# Antibody side chains against a high-potential iron-sulfur protein

Our target is a high-potential iron-sulfur protein from Pseudomonadota: MVSRRNFVKLAAVSASVPLLGQVSLSASAAEKVPADDPAALSLKYVEVASDATRTDKGGVAGADQICGNCRFYADSDTPDWGGCVLFQNRLVAKGGWCVGWVPAT

We start from this antibody Fv, its heavy chain (HC) and light chain (LC) each numbered sequentially: VH: EVQLVQSGAEVKKPGESLKISCKASGYDLDELWLGWVRQMPGKGLEWMGIIQLVDGSARYSPSFQGQVTISADKSISTAYLQWSSLKASDTAMYYCARFDFGRVAFDYWGQGTLVTVSS VL: DIQMTQSPSSLSASVGDRVTITCQASQDIRDFLNWYQQKPGKAPKLLIYDASKLQTGVPSRFSGSGSGTDFTLTISSLQPEDIATYYCQQMYDGPRYTFGQGTKVEIK

This is the structural model for those sequences.
Amino acid sequence: MVSRRNFVKLAAVSASVPLLGQVSLSASAAEKVPADDPAALSLKYVEVASDATRTDKGGVAGADQICGNCRFYADSDTPDWGGCVLFQNRLVAKGGWCVGWVPAT
Amino acid sequence: EVQLVQSGAEVKKPGESLKISCKASGYDLDELWLGWVRQMPGKGLEWMGIIQLVDGSARYSPSFQGQVTISADKSISTAYLQWSSLKASDTAMYYCARFDFGRVAFDYWGQGTLVTVSS
Amino acid sequence: DIQMTQSPSSLSASVGDRVTITCQASQDIRDFLNWYQQKPGKAPKLLIYDASKLQTGVPSRFSGSGSGTDFTLTISSLQPEDIATYYCQQMYDGPRYTFGQGTKVEIK
């Protein structure tokens, strides 16, 4: 469920490209976490961090906490969006936040 | 502190149904994710799936999708693992464990429920 | 699925020995790796999270290292109470939080 479900290889023409066949070149781009996603609702995920009440944590003021400086965030090819481990590596807004936030350190 | 107490051991015959439980107690249970792990006799740990108690959303390992049902009753902080028709190969110890977001780990484990399925 | 391969499958060592257990992931999982200890007849217990961070209450003779695909659990001085099976678990590809097959540690 969480991985790139559709590791659908792009249409394999007769070209032999051995290593690219093992790389996940699936046609599925990582999906953005929808607002009604059950995990997003449970973790109180917001795409704009200032929409949440955020308390100080891990030496970082609540007002400074965003997905972009979270332990679980990794940059993606989509500007201002990155993968989040808590959402099966689906995309979250870099300026967003959820209750699972932990400093990247 | 979180405690996970599982239902008692079960002895069943093939074809029977079974529902085992994992009751959570302790602080801050509204954000509780509980996982289920199988351990067949003499074998290692196998990941089965996870559930959010608050809304009952379950997500399964591919090898267990359609083989078991994971459910929850949030009013009593309890998750369930359920078979509609047991097989002898379901004989195993079953653990529940709490997902800790801060550590990205399963930090509290239930005592286990031994399920024995034999004719 | 991300496959997790532990080595060795079992080992015997003397009290006081340094014990090393390895875990290899089939793909890069960064540092999203945990180690668990399971004593005979007991539930697993978290030892190490984030590849190298020691869980509260775990003796300091346990340590973890590695990132990417290769990880190591070390017991600096084996004690009799460390008889157990040790499991790694990747946390990168949720909800498919796969375990290694386990490493059984015994005292000779």
């Amino acid at each position: 469920m969480v991985s790139r479900r559709n590791f659908v290889k792009l249409a394999a023409v007769s070209a032999s490209v051995p290593l690219l066949g093992q790389v996940s070149l699936s046609a599925s781009a990582a999906e953005k976490v929808p607002a009604d996603d059950p995990a997003a609702l449970s973790l109180k995920y917001v795409e704009v961090a200032s929409d949440a009440t955020r308390t100080d944590k891990g030496g970082v003021a609540g007002a400074d906490q965003i997905c972009g400086n979270c332990r679980f965030y990794a940059d993606s090819d989509t500007p201002d969006w990155g993968g989040c481990v808590l959402f099966q590596n689906r995309l979250v807004a870099k300026g967003g936040w959820c209750v699972g936030w932990v400093p990247a350190t | 502190e979180v405690q996970l107490v599982q239902s008692g051991a079960e002895v069943k015959k093939p074809g029977e149904s079974l529902k085992i439980s994992c009751k959570a107690s302790g602080y801050d249970l509204d954000e509780l994710w509980l996982g289920w792990v199988r351990q067949m006799p003499g074998k290692g740990l196998e990941w089965m799936g996870i559930i959010q108690l608050v809304d009952g959303s379950a997500r399964y390992s591919p090898s267990f999708q359609g083989q078991v049902t994971i459910s929850a009753d949030k009013s009593i902080s309890t998750a369930y693992l359920q078979w509609s028709s047991l097989k002898a190969s379901d004989t195993a110890m079953y653990y529940c464990a709490r997902f800790d977001f801060g550590r990205v780990a399963f930090d509290y484990w239930g005592q286990g429920t031994l399920v024995t399925v034999s004719s | 699925d991300i496959q997790m391969t532990q080595s060795p499958s079992s080992l015997s060592a003397s009290v006081g020995d340094r014990v090393t257990i390895t875990c290899q992931a089939s793909q890069d999982i960064r540092d999203f790796l945990n180690w668990y200890q399971q004593k005979p007849g007991k539930a697993p217990k978290l030892l190490i999270y984030d590849a190298s961070k020691l869980q509260t209450g775990v003796p300091s003779r346990f340590s973890g290292s590695g990132s990417g695909t290769d990880f190591t659990l070390t017991i600096s001085s084996l004690q009799p109470e460390d008889i157990a099976t040790y499991y790694c678990q990747q946390m990168y590809d949720g909800p498919r939080y796969t375990f290694g097959q386990g490493t059984k540690v015994e005292i000779k």

Every structure and binding outcome here is a computed prediction, untested by experiment.

## The loops around the target's L86 and R71

We begin with LC D93T, in CDR-L3, where the aspartate has no stable target contact. Relative to the reference, our best design so far, the swap is predicted to disfavor complex formation. Threonine makes no contact either, but the pose moves and HC F99 and F101 lose the target's L86, which may be the cost.

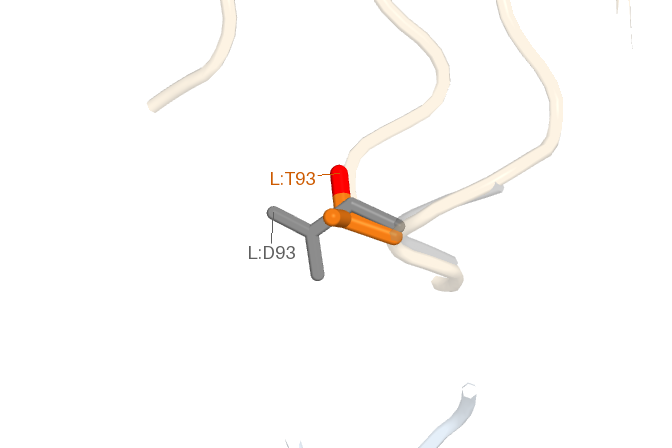
LC D93T, with no target residue close enough to draw; in close-ups, old side chains are gray, new ones orange and target residues blue. In every panel, a dashed line is a polar contact in that particular model; a bond that most other predictions lack is treated as absent in the text.

Round two combines HC A58Y, HC F101P and LC D31P. A58 has no lasting contact, F101 packs against the target's L43 and L86, and D31 forms a salt bridge with its R71. In silico, affinity declines sharply, and no reliable pose emerges. The prolines remove an aromatic ring and a charge and constrain both loops, though we cannot apportion blame.

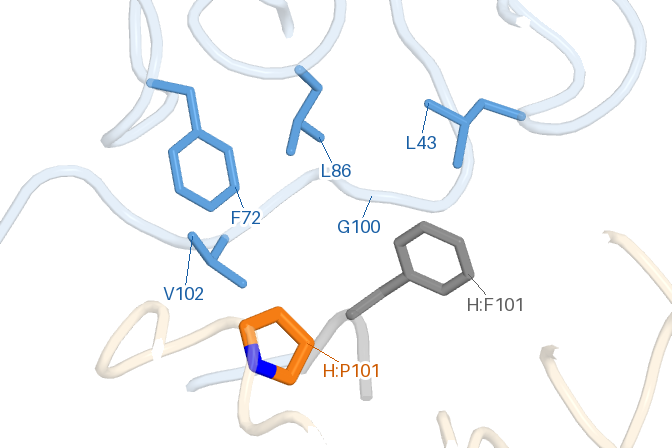
HC F101P near target L43, F72 and L86.

Now we change CDR-L3 by LC Y92W and G94L. Y92's backbone hydrogen-bonds to the target's N89, while G94 grazes its Q88. What follows for predicted binding is impairment. W92 lies against V85 and N89 without that bond, L94 only brushes L86 and Q88, and HC F101 loses L86. Perhaps the added bulk unseats the loop.

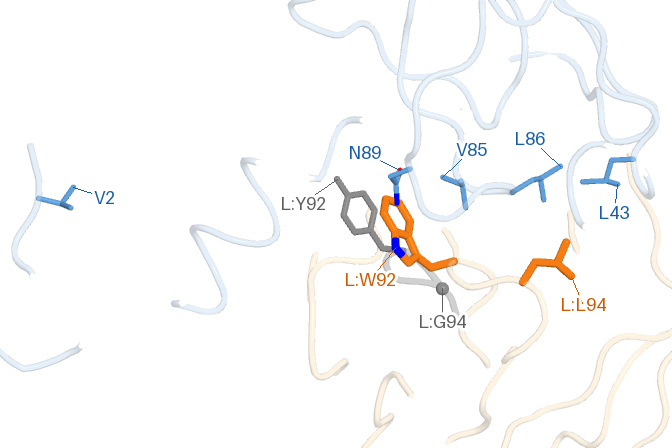
LC Y92W and G94L near target V85, L86 and N89.

Next is HC S57R, in CDR-H2, where serine just reaches the target's P38. The swap seems to leave modelled complex formation unaffected. The pose shifts, and arginine skims P38, L41 and S42, probably too lightly to matter.

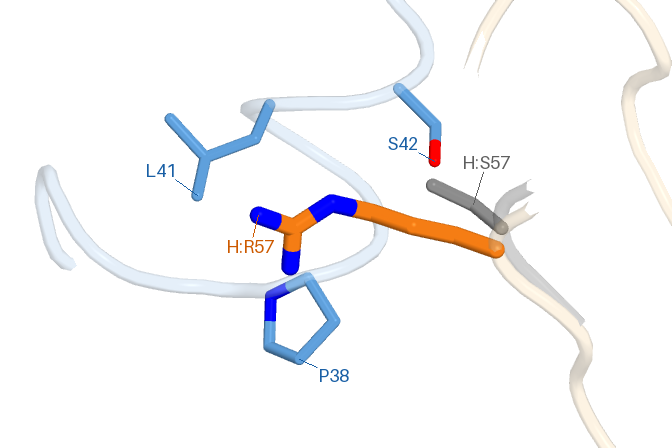
HC S57R beside target P38, L41 and S42.

Round five pairs HC D55K with LC F32W. D55 grazes the target's P38, and F32 rests on its R71, F72 and V85. Computed affinity falls far below the reference, with no dependable pose. Tryptophan may overfill the site, or the charge reversal may be responsible.

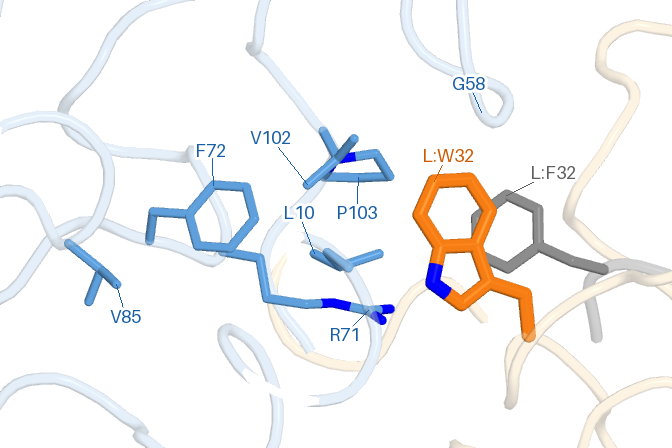
LC F32W near target R71, F72 and V85.

Then come HC R59Y, HC F101E and LC G94Q. R59 and G94 brush the target's Q88, while F101 covers its L43 and L86. The predicted consequence is impaired binding, and the pose is uncertain. Putting a carboxylate against leucines is a plausible cause, though it is not tested alone.

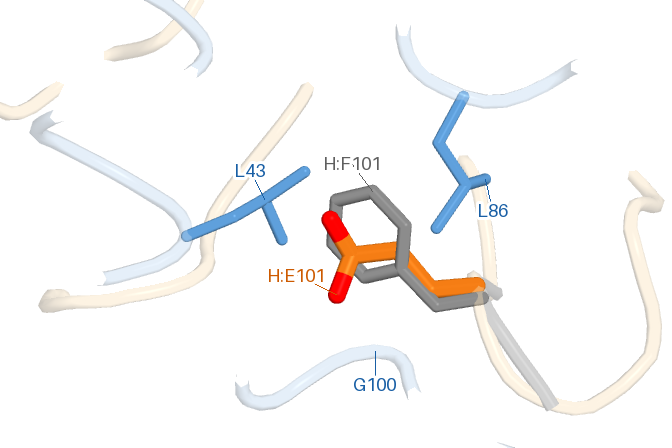
HC F101E overlaid on the reference pose, near target L43, L86 and G100.

In CDR-L1 we try LC R30N and F32Q. R30 lightly touches the target's F72, Y73, A74 and V85, next to F32's patch on R71, F72 and V85. Together the swaps are predicted to disfavor the complex. No pose is trustworthy, but polar glutamine would likely replace the ring's hydrophobic packing poorly.

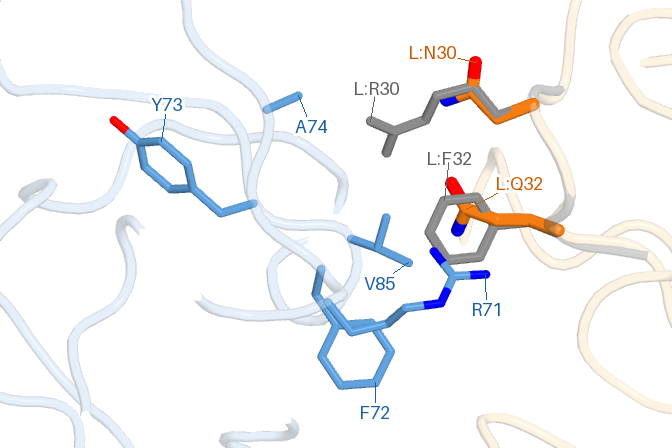
LC R30N and F32Q overlaid on the reference pose, near target R71, F72 and V85.

## CDR-L3, CDR-H3 and the target's F72

Round eight is LC R96L, at an arginine with no persistent target contact. In silico, affinity is on par with the reference. Leucine finds no steady partner either, so this charge appears dispensable.

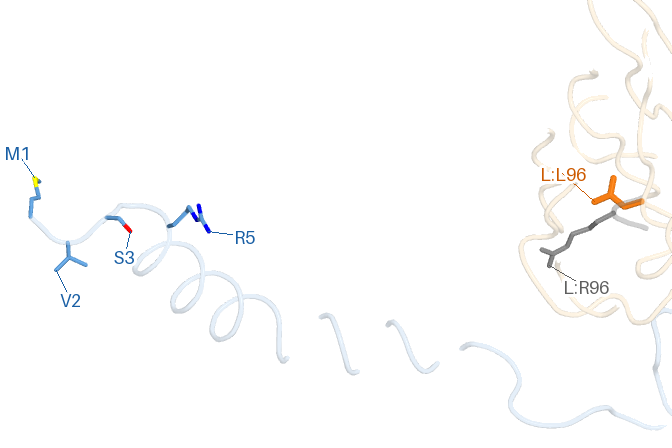
LC R96L near target M1, V2, S3 and R5.

We revisit HC S57R, now with HC V104M in CDR-H3. S57 grazes the target's P38, and V104 sits against its F72. For predicted binding, there is no net effect. R57 now packs against P38, and methionine reaches F72, V85 and L86. Touching more surface need not improve a design.

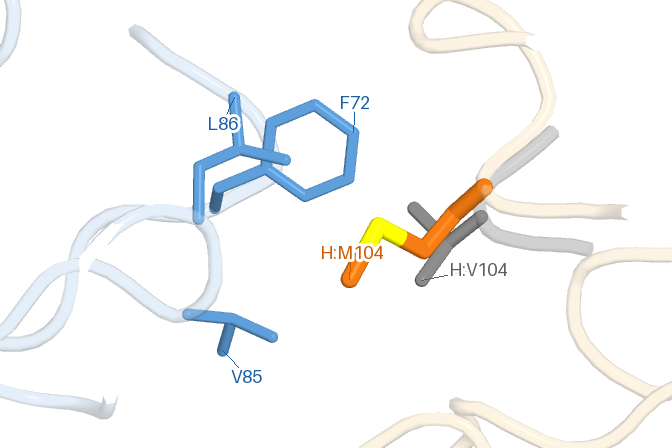
HC V104M beside target F72, V85 and L86.

Round ten brings HC F99Y, LC D50E and LC P95A. On the target, F99 contacts L86, D50 forms a salt bridge with R71, and P95 leans on Q88. Modelled complex formation seems unchanged. Glutamate keeps the bridge and adds packing, while Y99 nearly leaves L86 and A95 loses Q88. New contacts elsewhere, including HC R59 on Q88, may offset those losses.

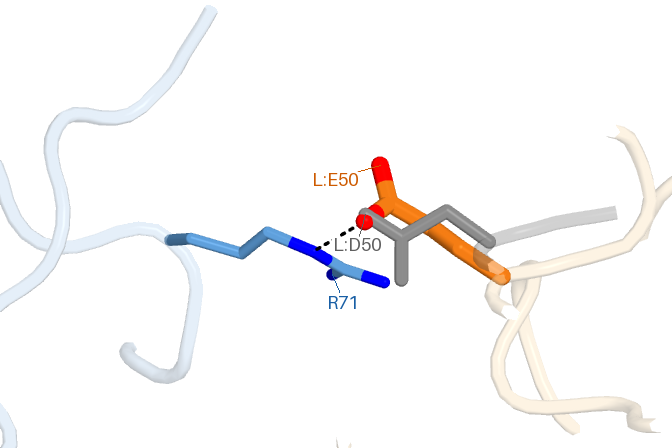
LC D50E beside target R71.

Next we take HC R59T, HC G102K and LC D50V. R59 and G102 skim the target's Q88 and V102 respectively, and D50 pairs with its R71. Computed affinity declines, and no pose is convincing. Valine, unlike glutamate, cannot keep the salt bridge, although lysine crowding CDR-H3 could also contribute.

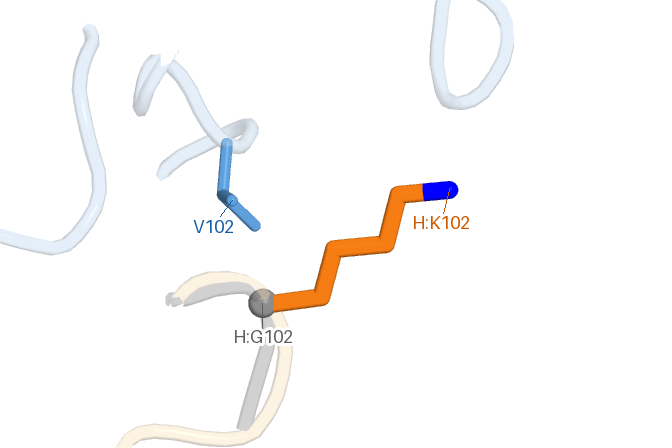
HC G102K overlaid on the reference pose, near target V102.

Round twelve is HC V104A alone, at the valine resting on the target's F72. What follows for predicted binding is enhancement, and this becomes the reference. Alanine still meets F72, and HC F101 trades L43 for F72. HC W33 takes over from F99 on L86, and HC D55 hydrogen-bonds to S42. The smaller side chain may let its neighbors settle in, room that neither valine nor methionine would offer.

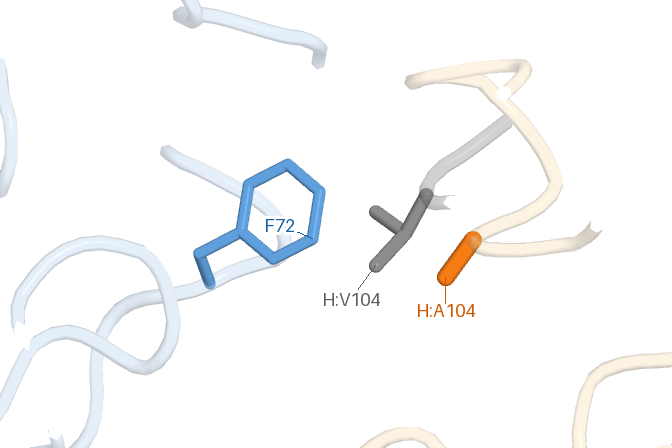
HC V104A beside target F72.

## The loops facing the target's helix and V85

We return to LC D93, still without a steady partner, and try D93N. The swap seems to leave predicted complex formation unaffected, so we do not keep it. Asparagine makes no stable contact, while HC F99 regains the target's L86 and HC F101 moves from F72 back to L43, apparently an even trade.

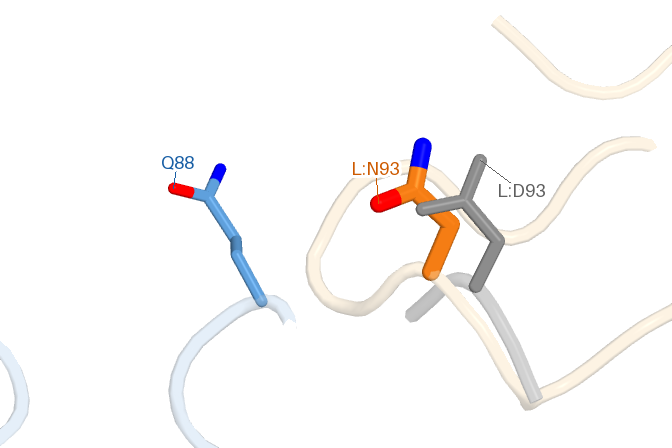
LC D93N near target Q88.

Now LC D93N comes with HC Q52E and LC P95F. D93 has no partner, Q52 grazes the target's S42 and L43, and P95 brushes its Q88. In silico, affinity improves greatly, and all three swaps enter the reference.

In a shifted pose, F95 packs against the target's helical A39 and L43, N93 meets Q88, and E52 has no lasting contact. HC D55 exchanges its S42 bond for a salt bridge with K44, HC R59 settles onto P38 and S42, and HC W33 leaves L86. An aromatic ring covering a hydrophobic helix face is an attractive explanation, but P95F is never tested alone.

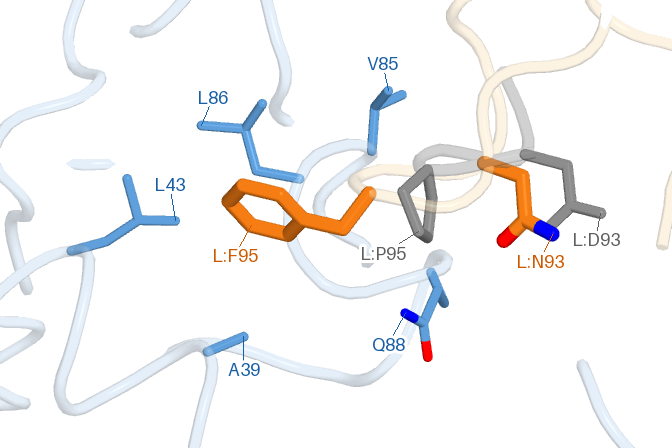
LC P95F and D93N near target A39, L43 and Q88.

Round fifteen combines HC R59S, LC F32P and LC D50P. R59 now lies along the target's P38, A39 and S42, F32 covers its R71, F72 and V85, and D50 bridges to R71. The predicted result is severe impairment, with no credible pose. Stripping contacts from both the helix and the R71 patch is probably too much.

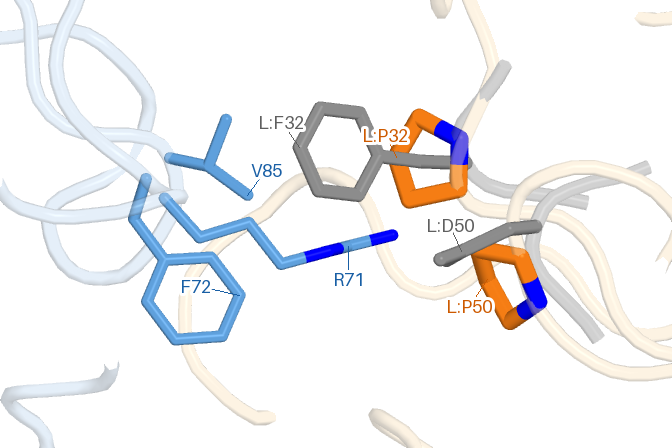
LC F32P and D50P overlaid on the reference pose, near target R71, F72 and V85.

Then we try LC F32I, D50Q and G94N. F32 and D50 hold those same contacts, while G94's backbone hydrogen-bonds to the target's V85 backbone and to Q88. The swaps are predicted to strongly disfavor the complex, and no pose is reliable. Isoleucine lacks the flat ring, glutamine lacks the charge, and asparagine may distort the glycine's backbone geometry. Any of these could matter.

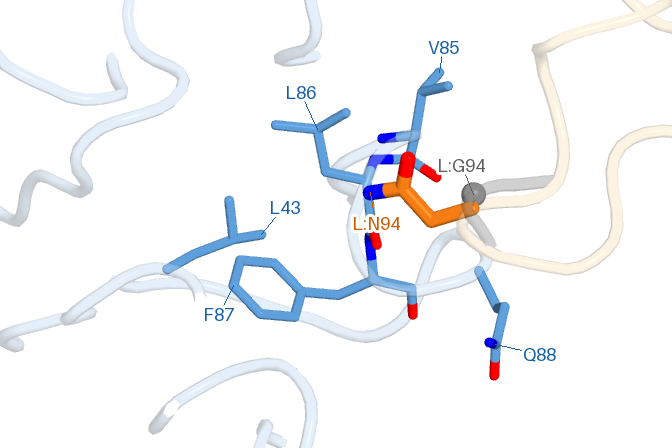
LC G94N overlaid on the reference pose, near target V85, L86 and Q88.

Round seventeen pairs HC A105G in CDR-H3 with LC Y97F in CDR-L3, neither position in steady contact with the target. Computed affinity improves, and we keep both. The new residues make no stable contact either. LC M91 gains the target's L86, while HC R59 loses P38 and S42 and LC N93 loses Q88. These contacts do not clearly explain the gain.

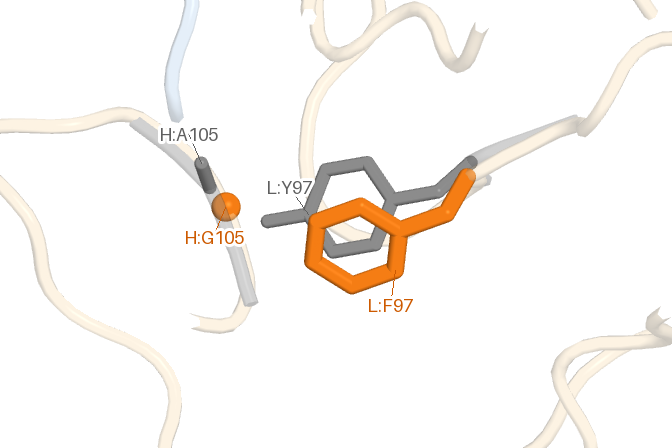
HC A105G and LC Y97F, with no target residue close enough to draw.

## The whole interface

The best design carries HC Q52E, V104A and A105G with LC D93N, P95F and Y97F. It has a confidently modelled interface and is predicted to bind far better than the start.

Its sequence is: VH: EVQLVQSGAEVKKPGESLKISCKASGYDLDELWLGWVRQMPGKGLEWMGIIELVDGSARYSPSFQGQVTISADKSISTAYLQWSSLKASDTAMYYCARFDFGRAGFDYWGQGTLVTVSS VL: DIQMTQSPSSLSASVGDRVTITCQASQDIRDFLNWYQQKPGKAPKLLIYDASKLQTGVPSRFSGSGSGTDFTLTISSLQPEDIATYYCQQMYNGFRFTFGQGTKVEIK

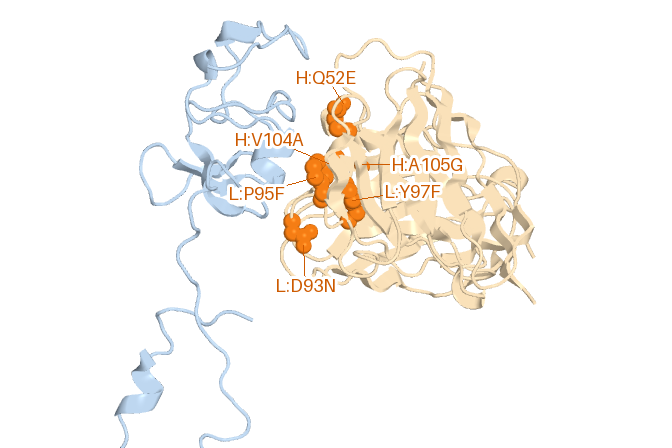
The final complex, with the target pale blue, the binder pale orange and side chains that differ from the start as orange spheres.

So what does this target want? The predictions favor aromatic cover for its hydrophobic surface: HC F101 across L43, F72, L86 and G100, LC F32 on R71, F72 and V85, and HC W33 and LC F95 on L43. LC M91 adds nonpolar packing on L86, while at HC 104, small alanine fares best.

They also favor acids facing the target's basic residues: LC D31 and D50 at R71, with glutamate apparently tolerated at LC 50, and HC D55 at K44. LC Y92 and G94 supply backbone hydrogen bonds to the target's N89 and V85.

Avoid replacing HC F101 or LC F32, removing those acids, or enlarging LC G94. Every variant that does so is predicted to bind less well, though each carries other swaps too, so the evidence for any one position is indirect.